Interviewer: The target is the MG284/MPN403 family protein from Galactobacillus timonensis.

Target sequence: MADNKSTVKTQAEKVAEAKRDDTIMRHLGEVSRACSRNVDLANTLGPGSMIVSPQKLADDTKFIAILQRAVQDLPPKYRLIIEKEYLSISEKGWYKQYFPRSSYAKAKREAVKLVLDILHIDRF

Starting minibinder sequence: GDEEIIEELDEIVKRLIKKEAEVRELLEADDPDDIEKIKELLREILDDLVEAQNLLGKMPKDNPKLASFQEFFNDIRRFFVIARSEVTRRERR

Predicted complex (target, then binder):
Amino acid sequence: MADNKSTVKTQAEKVAEAKRDDTIMRHLGEVSRACSRNVDLANTLGPGSMIVSPQKLADDTKFIAILQRAVQDLPPKYRLIIEKEYLSISEKGWYKQYFPRSSYAKAKREAVKLVLDILHIDRF
Amino acid sequence: GDEEIIEELDEIVKRLIKKEAEVRELLEADDPDDIEKIKELLREILDDLVEAQNLLGKMPKDNPKLASFQEFFNDIRRFFVIARSEVTRRERR
């Protein structure tokens, strides 16, 4: 009788999951930068400028607060990765000053998984 | 070509507009009995976003509609994060 239960992921499944998580986190980074630009512009021009609707500005601010809280809850090593790799535009290879290449890919996958878990985003 | 992909993306956009509206209505009602329905709708939204991203990956990078689709899907991602956070807050009440 073949085992009808398996909890071990194949290497192909692990690669696909990591790619999906990376894509989600990169899109959240894009959203974060767009929200930050709107908030920064509103702060620069003052409360009466109305460059962005009040509701959209409130939503942008709320998104930033939620994401920042999740990032601040990360261990410092993972926080650095999320901030540099996903939330800001960093030079290629920025991580080489902080991480061996052999360990960076794993640390990055772990950091993304933890952020997505905090945000309650399904990974299937 | 591209026209078939755009039609599929337009159908996903229509689905997402309806699901976002339904989630907003249920959140506004603030009825604890709706929490599981809201979670199901949010799961469906996430599935639609995955399908949309796969389709966008098939489009030529110079297609002028790419940016507008991505902007819409990113707006939905923003909504998802806010709505999912609100659900968690209500569950803890």

Designer: The structures and binding outcomes here are all computed predictions, with no measurements behind them.

Interviewer: True or false: mutating the starting binder with R77N and V81A would favor binding.

Designer: True, by a large predicted margin, so this becomes the baseline. Both sit on helix 3. Arg77 rests against target His27, whereas Asn77 also hydrogen-bonds to it and reaches target Val31. Ala81 keeps target Phe63 but loses Ile66. Smaller side chains may let the binder settle differently, since its helix 2 gains contacts, including a salt bridge from Asp47 to target Arg20. Neither mutation can be credited alone.

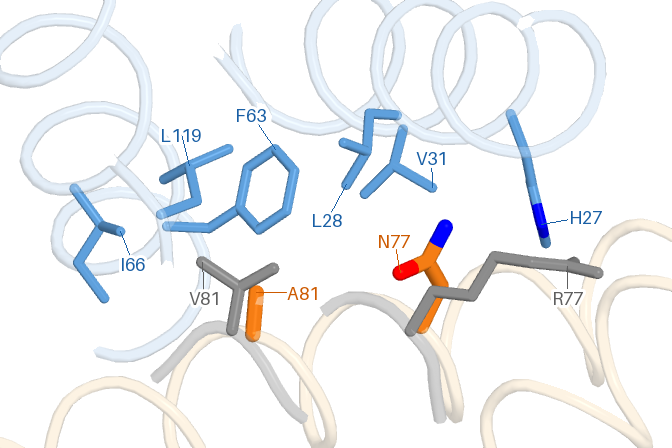
R77N and V81A near target His27, Val31 and Phe63, with old side chains gray, new ones orange and target residues blue. In every panel, a dashed line is a polar contact in that particular model; the description keeps to bonds found in a majority of the models.

Interviewer: So if I introduce Q53M and I82L, does binding go down?

Designer: No, it is predicted to hold steady, and the baseline stays. On helix 2, Met53 keeps target His27 but loses Thr23. Leu82 adds target Phe63 to isoleucine's contacts with Asp59 and Lys62, for no net gain.

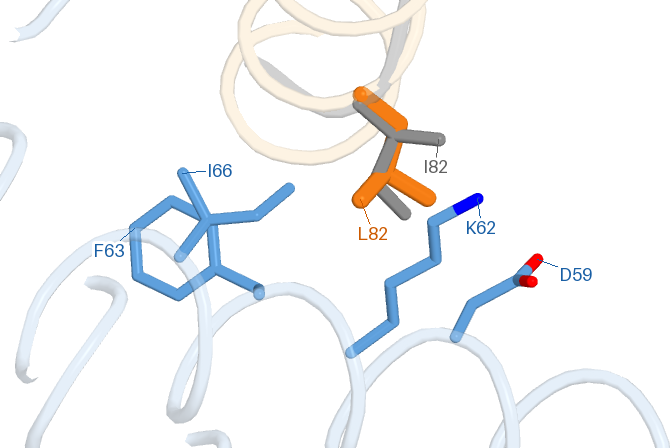
I82L beside target Asp59, Lys62 and Phe63.

Interviewer: What happens to binding with R78N and A81V?

Designer: It likely stays put, so neither is kept. Asn78 trades arginine's salt bridge with target Asp60 for a hydrogen bond and removes a positive charge near target Lys56, changes that may offset each other. Val81 regains target Ile66, so alanine does not seem essential there.

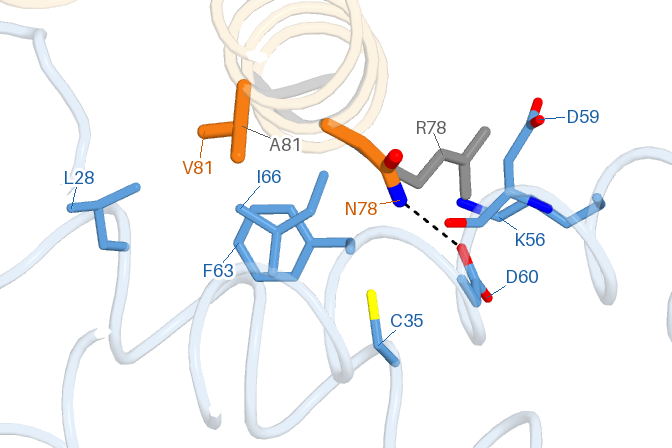
R78N and A81V near target Lys56, Asp60, Phe63 and Ile66.

Interviewer: Would V50L, Q53M, N54F and R92G make a stronger or a weaker candidate?

Designer: Much weaker, the prediction says. Leu50 still meets target Arg20 and Ile24, Met53 keeps glutamine's partners, and positions 54 and 92 lose only glancing contacts. However, binder Asp47 loses its salt bridge to target Arg20, and binder Leu46 leaves target Ile24. Helix 2 may be nudged out of place.

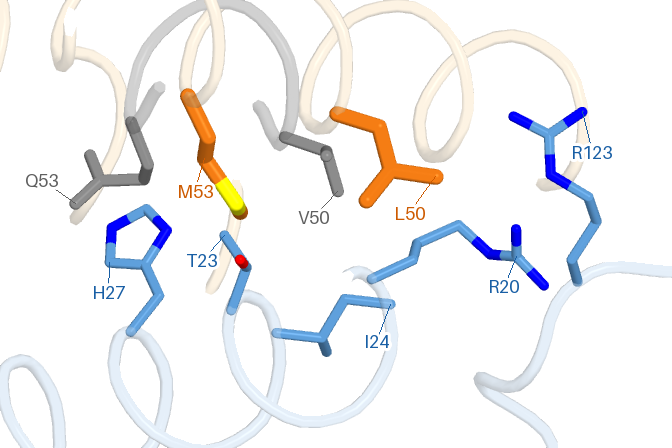
V50L and Q53M facing target Arg20, Thr23, Ile24 and His27.

Interviewer: Is L46M with Q53E, I82F and T88S an upgrade over the baseline?

Designer: No, it's a large predicted downgrade, with no reliable placement on the target. In the baseline, binder Leu46 lies against target Ile24 and Ile121, and binder Thr88 against target His120. Reshaping several such contacts may spoil the fit, but the cause is unresolved.

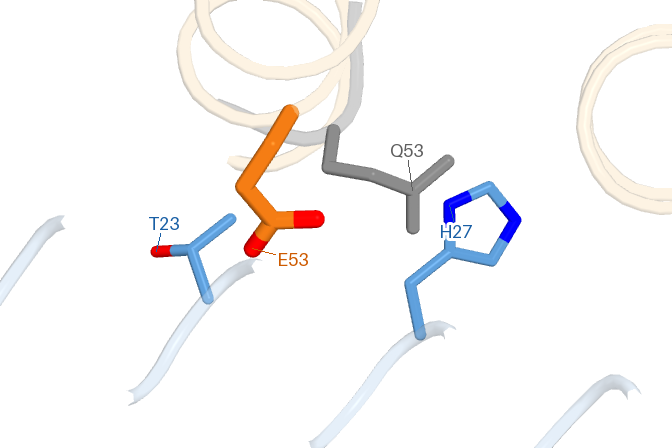
Q53E, overlaid on the baseline pose, near target Thr23 and His27.

Interviewer: Is the variant with A81W and R84E worth pursuing?

Designer: No, it is expected to bind far worse, and its position is uncertain. Tryptophan may be too big where binder Ala81 meets target Phe63. Binder Arg84 hydrogen-bonds to the backbone of target His120, and glutamate cannot ordinarily stand in as a donor.

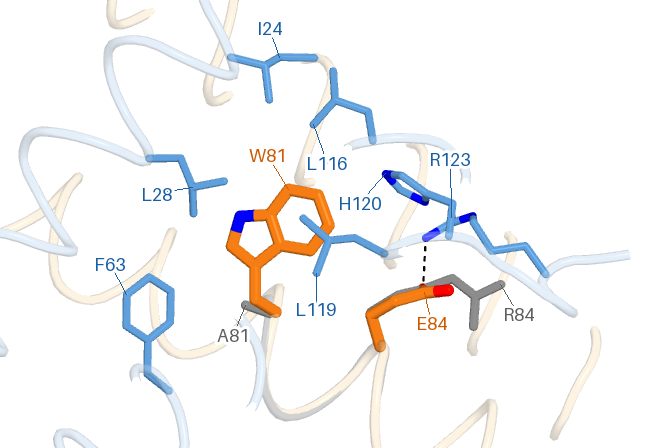
A81W and R84E near target Phe63, Leu119 and His120.

Interviewer: True or false: L42I with L49F would favor binding.

Designer: False; the pair strongly disfavors predicted binding, and no convincing complex emerges. Binder Leu42 contacts target Phe124, while binder Leu49 only grazes target His27. Those contacts explain little, though the new shapes might disturb the packing of helix 2 itself.

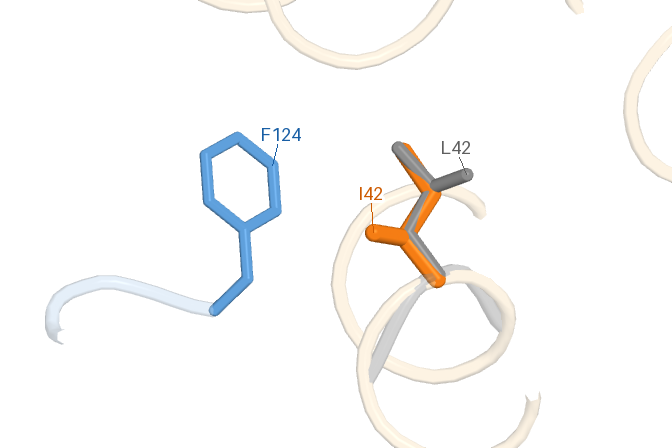
L42I beside target Phe124.

Interviewer: If I introduce R43Q, L49F, V50S and F80L, does binding go down?

Designer: Yes, predicted binding drops sharply, leaving no dependable arrangement to inspect. In the baseline, binder Val50 touches target Arg20 and Ile24, and binder Phe80 touches target Ile121 and Phe124. Serine and leucine would offer less nonpolar surface, though L49F is again a suspect.

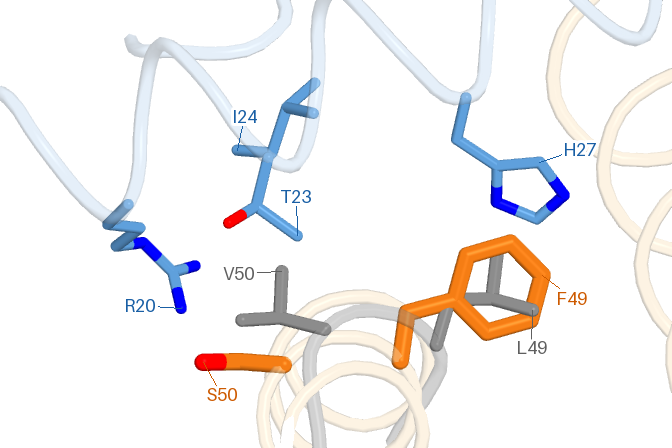
V50S and L49F, overlaid on the baseline pose, near target Arg20, Ile24 and His27.

Interviewer: What happens with R78W, A81Y, S85M and T88Q?

Designer: Predicted binding falls a long way, and the new contacts cannot be trusted. These positions line the face of helix 3 that meets target Phe63, Ile66 and His120. Crowding is plausible, especially where the binder's small Ala81 and Ser85 are enlarged.

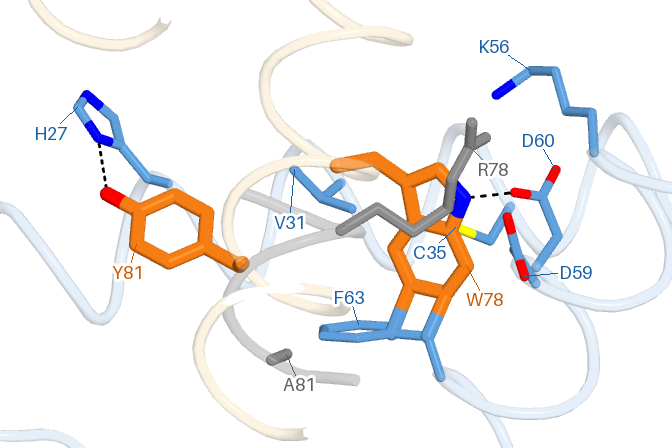
R78W and A81Y near target Val31, Asp60 and Phe63.

Interviewer: Would L49F, N74A, F80W and R84I give a stronger or a weaker candidate?

Designer: Far weaker, it seems from the prediction, which finds no clear docking. Ala74 cannot make asparagine's hydrogen bond to target His27, nor Ile84 arginine's to the backbone of target His120. Those losses may matter, as may the added bulk at binder positions 49 and 80.

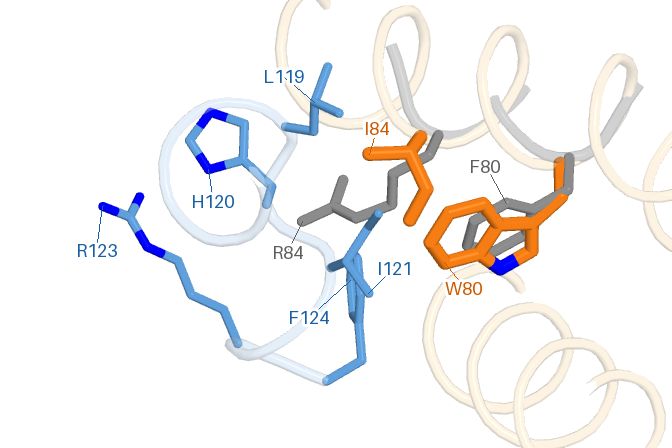
R84I and F80W beside target His120, Ile121 and Phe124.

Interviewer: Is L46H with V50S, F80Y and R84Q an upgrade?

Designer: No, it's a steep computed downgrade, without a credible bound structure. Binder Leu46, Val50 and Phe80 together cover target Ile24 and Ile121. Their replacements bring polar groups, which are costly to bury against hydrocarbon, so that may contribute alongside the loss of binder Arg84.

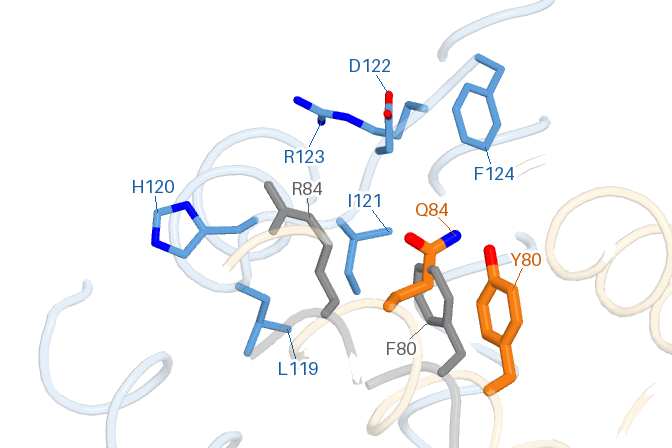
R84Q and F80Y near target His120, Ile121 and Phe124.

Interviewer: Is R78N with S85H worth pursuing?

Designer: No, modelled binding is much worse, and the binder's placement is unclear. R78N is tolerated alongside A81V, so suspicion falls on S85H. Binder Ser85 sits against target Ile66, where a histidine ring may not fit.

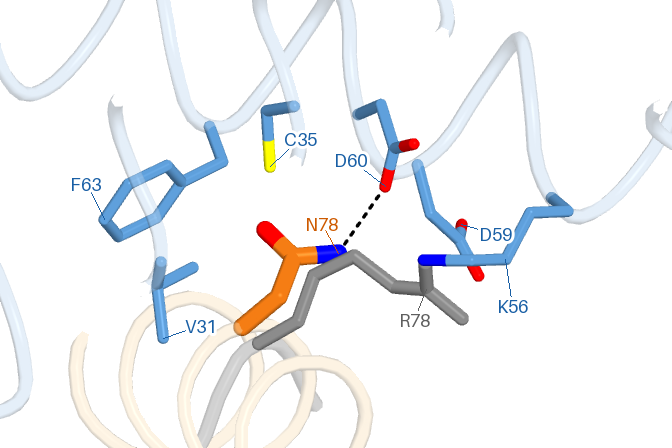
R78N among target Lys56, Asp59, Asp60 and Phe63.

Interviewer: True or false: V50Y, N74D, I82K and R84S would favor binding.

Designer: False; they are predicted to disfavor it greatly, with no well-defined complex. Judging from the baseline, Lys82 would put a positive charge beside target Lys62, and Tyr50 might crowd target Ile24. Ser84 is probably too short to reach the target backbone as arginine does.

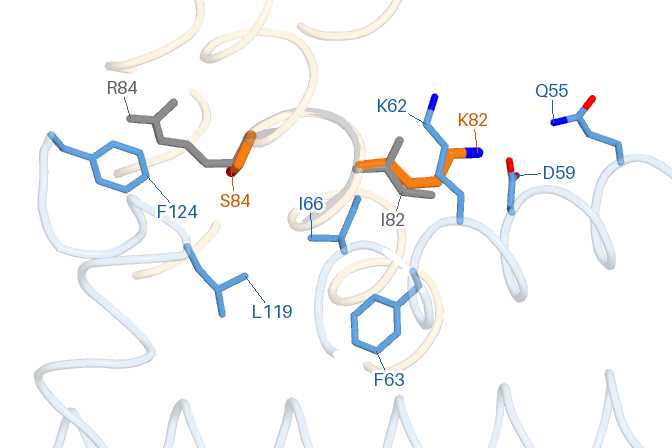
R84S and I82K, overlaid on the baseline pose, near target Asp59, Lys62 and Phe124.

Interviewer: If I introduce K39L, R78F, F80L and R84P, does binding go down?

Designer: Yes, it drops steeply in the prediction, and the geometry is unreliable. Pro84 removes arginine's hydrogen bond and may kink helix 3. Phe78 cannot form the salt bridge to target Asp60, and Leu80 gives up the ring against target Ile121. Their effects cannot be separated.

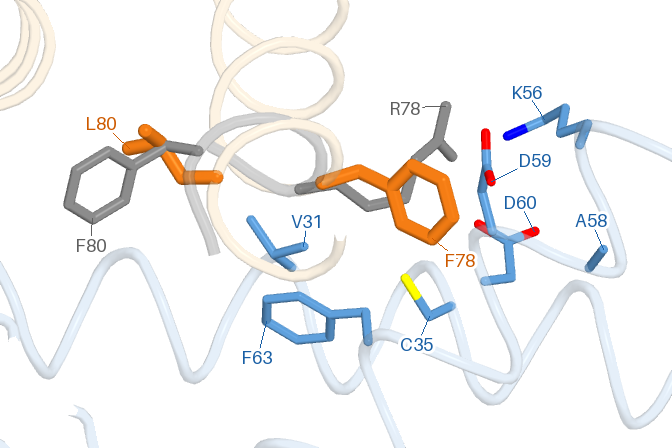
R78F and F80L, overlaid on the baseline pose, with target Cys35, Asp60 and Phe63.

Interviewer: What happens to binding with N74Y and R84T?

Designer: It is predicted to go down a lot. Tyr74 touches target His27, Glu30 and Val31, and Thr84 still touches target His120 and Phe124. Yet the hydrogen bonds from binder Asn74 and Gln70 to target His27 disappear, as does the one to the target's His120 backbone. Packing alone apparently does not replace them.

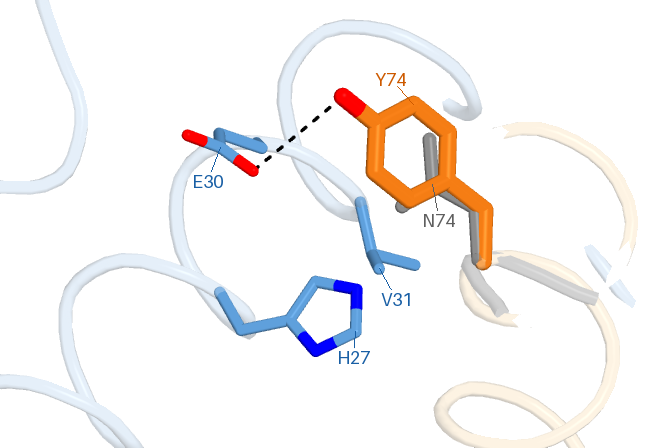
N74Y beside target His27, Glu30 and Val31.

Interviewer: Would K39A, N77M, R78V and R92T make a stronger or a weaker candidate?

Designer: Stronger, the prediction suggests, and all four enter the baseline. Met77 gives up asparagine's hydrogen bond but keeps target His27 and Val31 and adds Leu28, which suits a flexible, nonpolar side chain. Val78 retains target Asp59 and Phe63, shedding both the Asp60 salt bridge and the like charge near Lys56. Binder positions 39 and 92 lose only faint contacts, so better hydrophobic packing is a plausible cause, though no mutation is isolated.

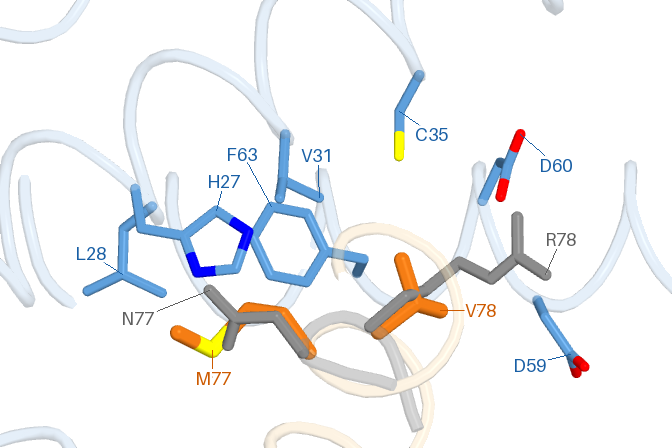
R78V and N77M near target His27, Leu28, Val31 and Phe63.

Interviewer: Is R43N with D75Q an upgrade over that baseline?

Designer: No, it's a predicted sideways move, and neither is kept. Binder Arg43 and Asp75 form salt bridges with target Asp122 and Lys56, respectively. Asn43 still touches its partner, while Gln75 only brushes the lysine. These charge pairs seem to add little, perhaps because water competes for them.

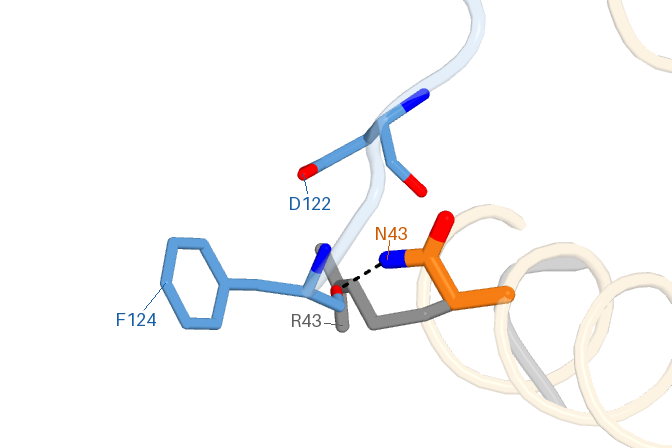
R43N beside target Asp122 and Phe124.

Interviewer: Is D47G with Q70F worth pursuing?

Designer: Not for binding, which is computed to be about unchanged, so the baseline stands. Gly47 loses the salt bridge to target Arg20, and Phe70 scarcely reaches target Glu30, where glutamine rests. Losing that bridge is therefore unlikely, alone, to explain the earlier drop in the variant containing V50L.

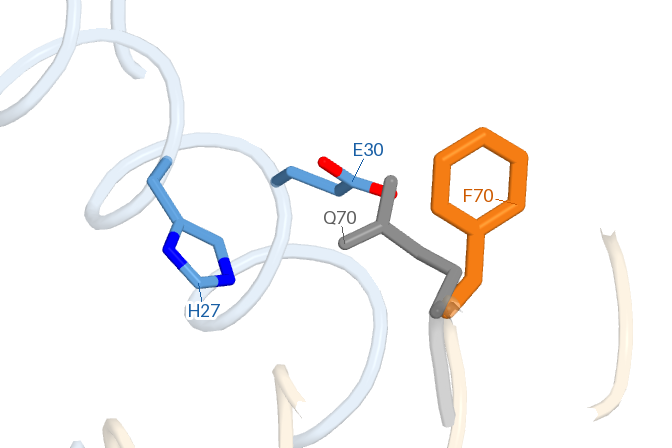
Q70F near target His27 and Glu30.

Interviewer: Which design comes out best overall?

Designer: The one carrying K39A, R77M, R78V, V81A and R92T relative to the start. It is predicted to bind far better than the starting design, with a confidently modelled interface.

Final sequence: GDEEIIEELDEIVKRLIKKEAEVRELLEADDPDDIEKIAELLREILDDLVEAQNLLGKMPKDNPKLASFQEFFNDIMVFFAIARSEVTRRETR

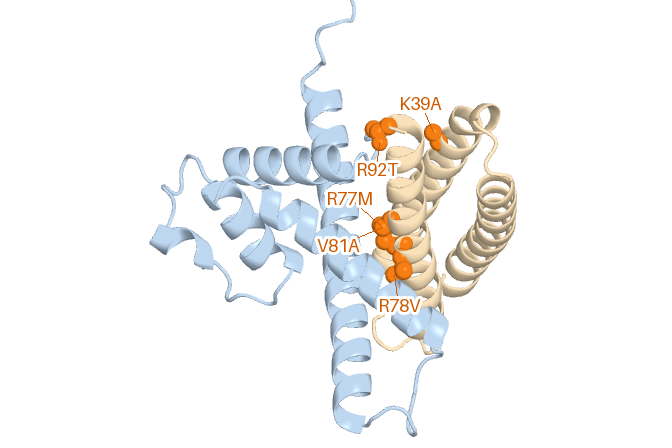
The whole final complex, with the target pale blue, the binder pale orange and side chains that differ from the start as orange spheres.

Interviewer: So what does this target want from a binder?

Designer: The predictions favor a closely fitted, largely nonpolar face on helices 2 and 3. Binder Leu46, Val50 and Phe80 cover target Ile24 and Ile121. Binder Met77 reaches target Leu28 and Val31, while medium-sized aliphatic residues at binder positions 78 and 82 meet the target's Asp59 to Phe63 stretch. Small residues suit binder positions 81 and 85, opposite target Phe63 and Ile66.

They also favor keeping the hydrogen bonds from binder Asn74 to target His27 and from binder Arg84 to the target's His120 backbone, whereas the salt bridges look dispensable. They argue against bulk at binder positions 49, 81 and 85, polar groups at 46, and replacing Val50, Phe80 or Arg84. Because every variant combines mutations, each of these preferences remains an inference.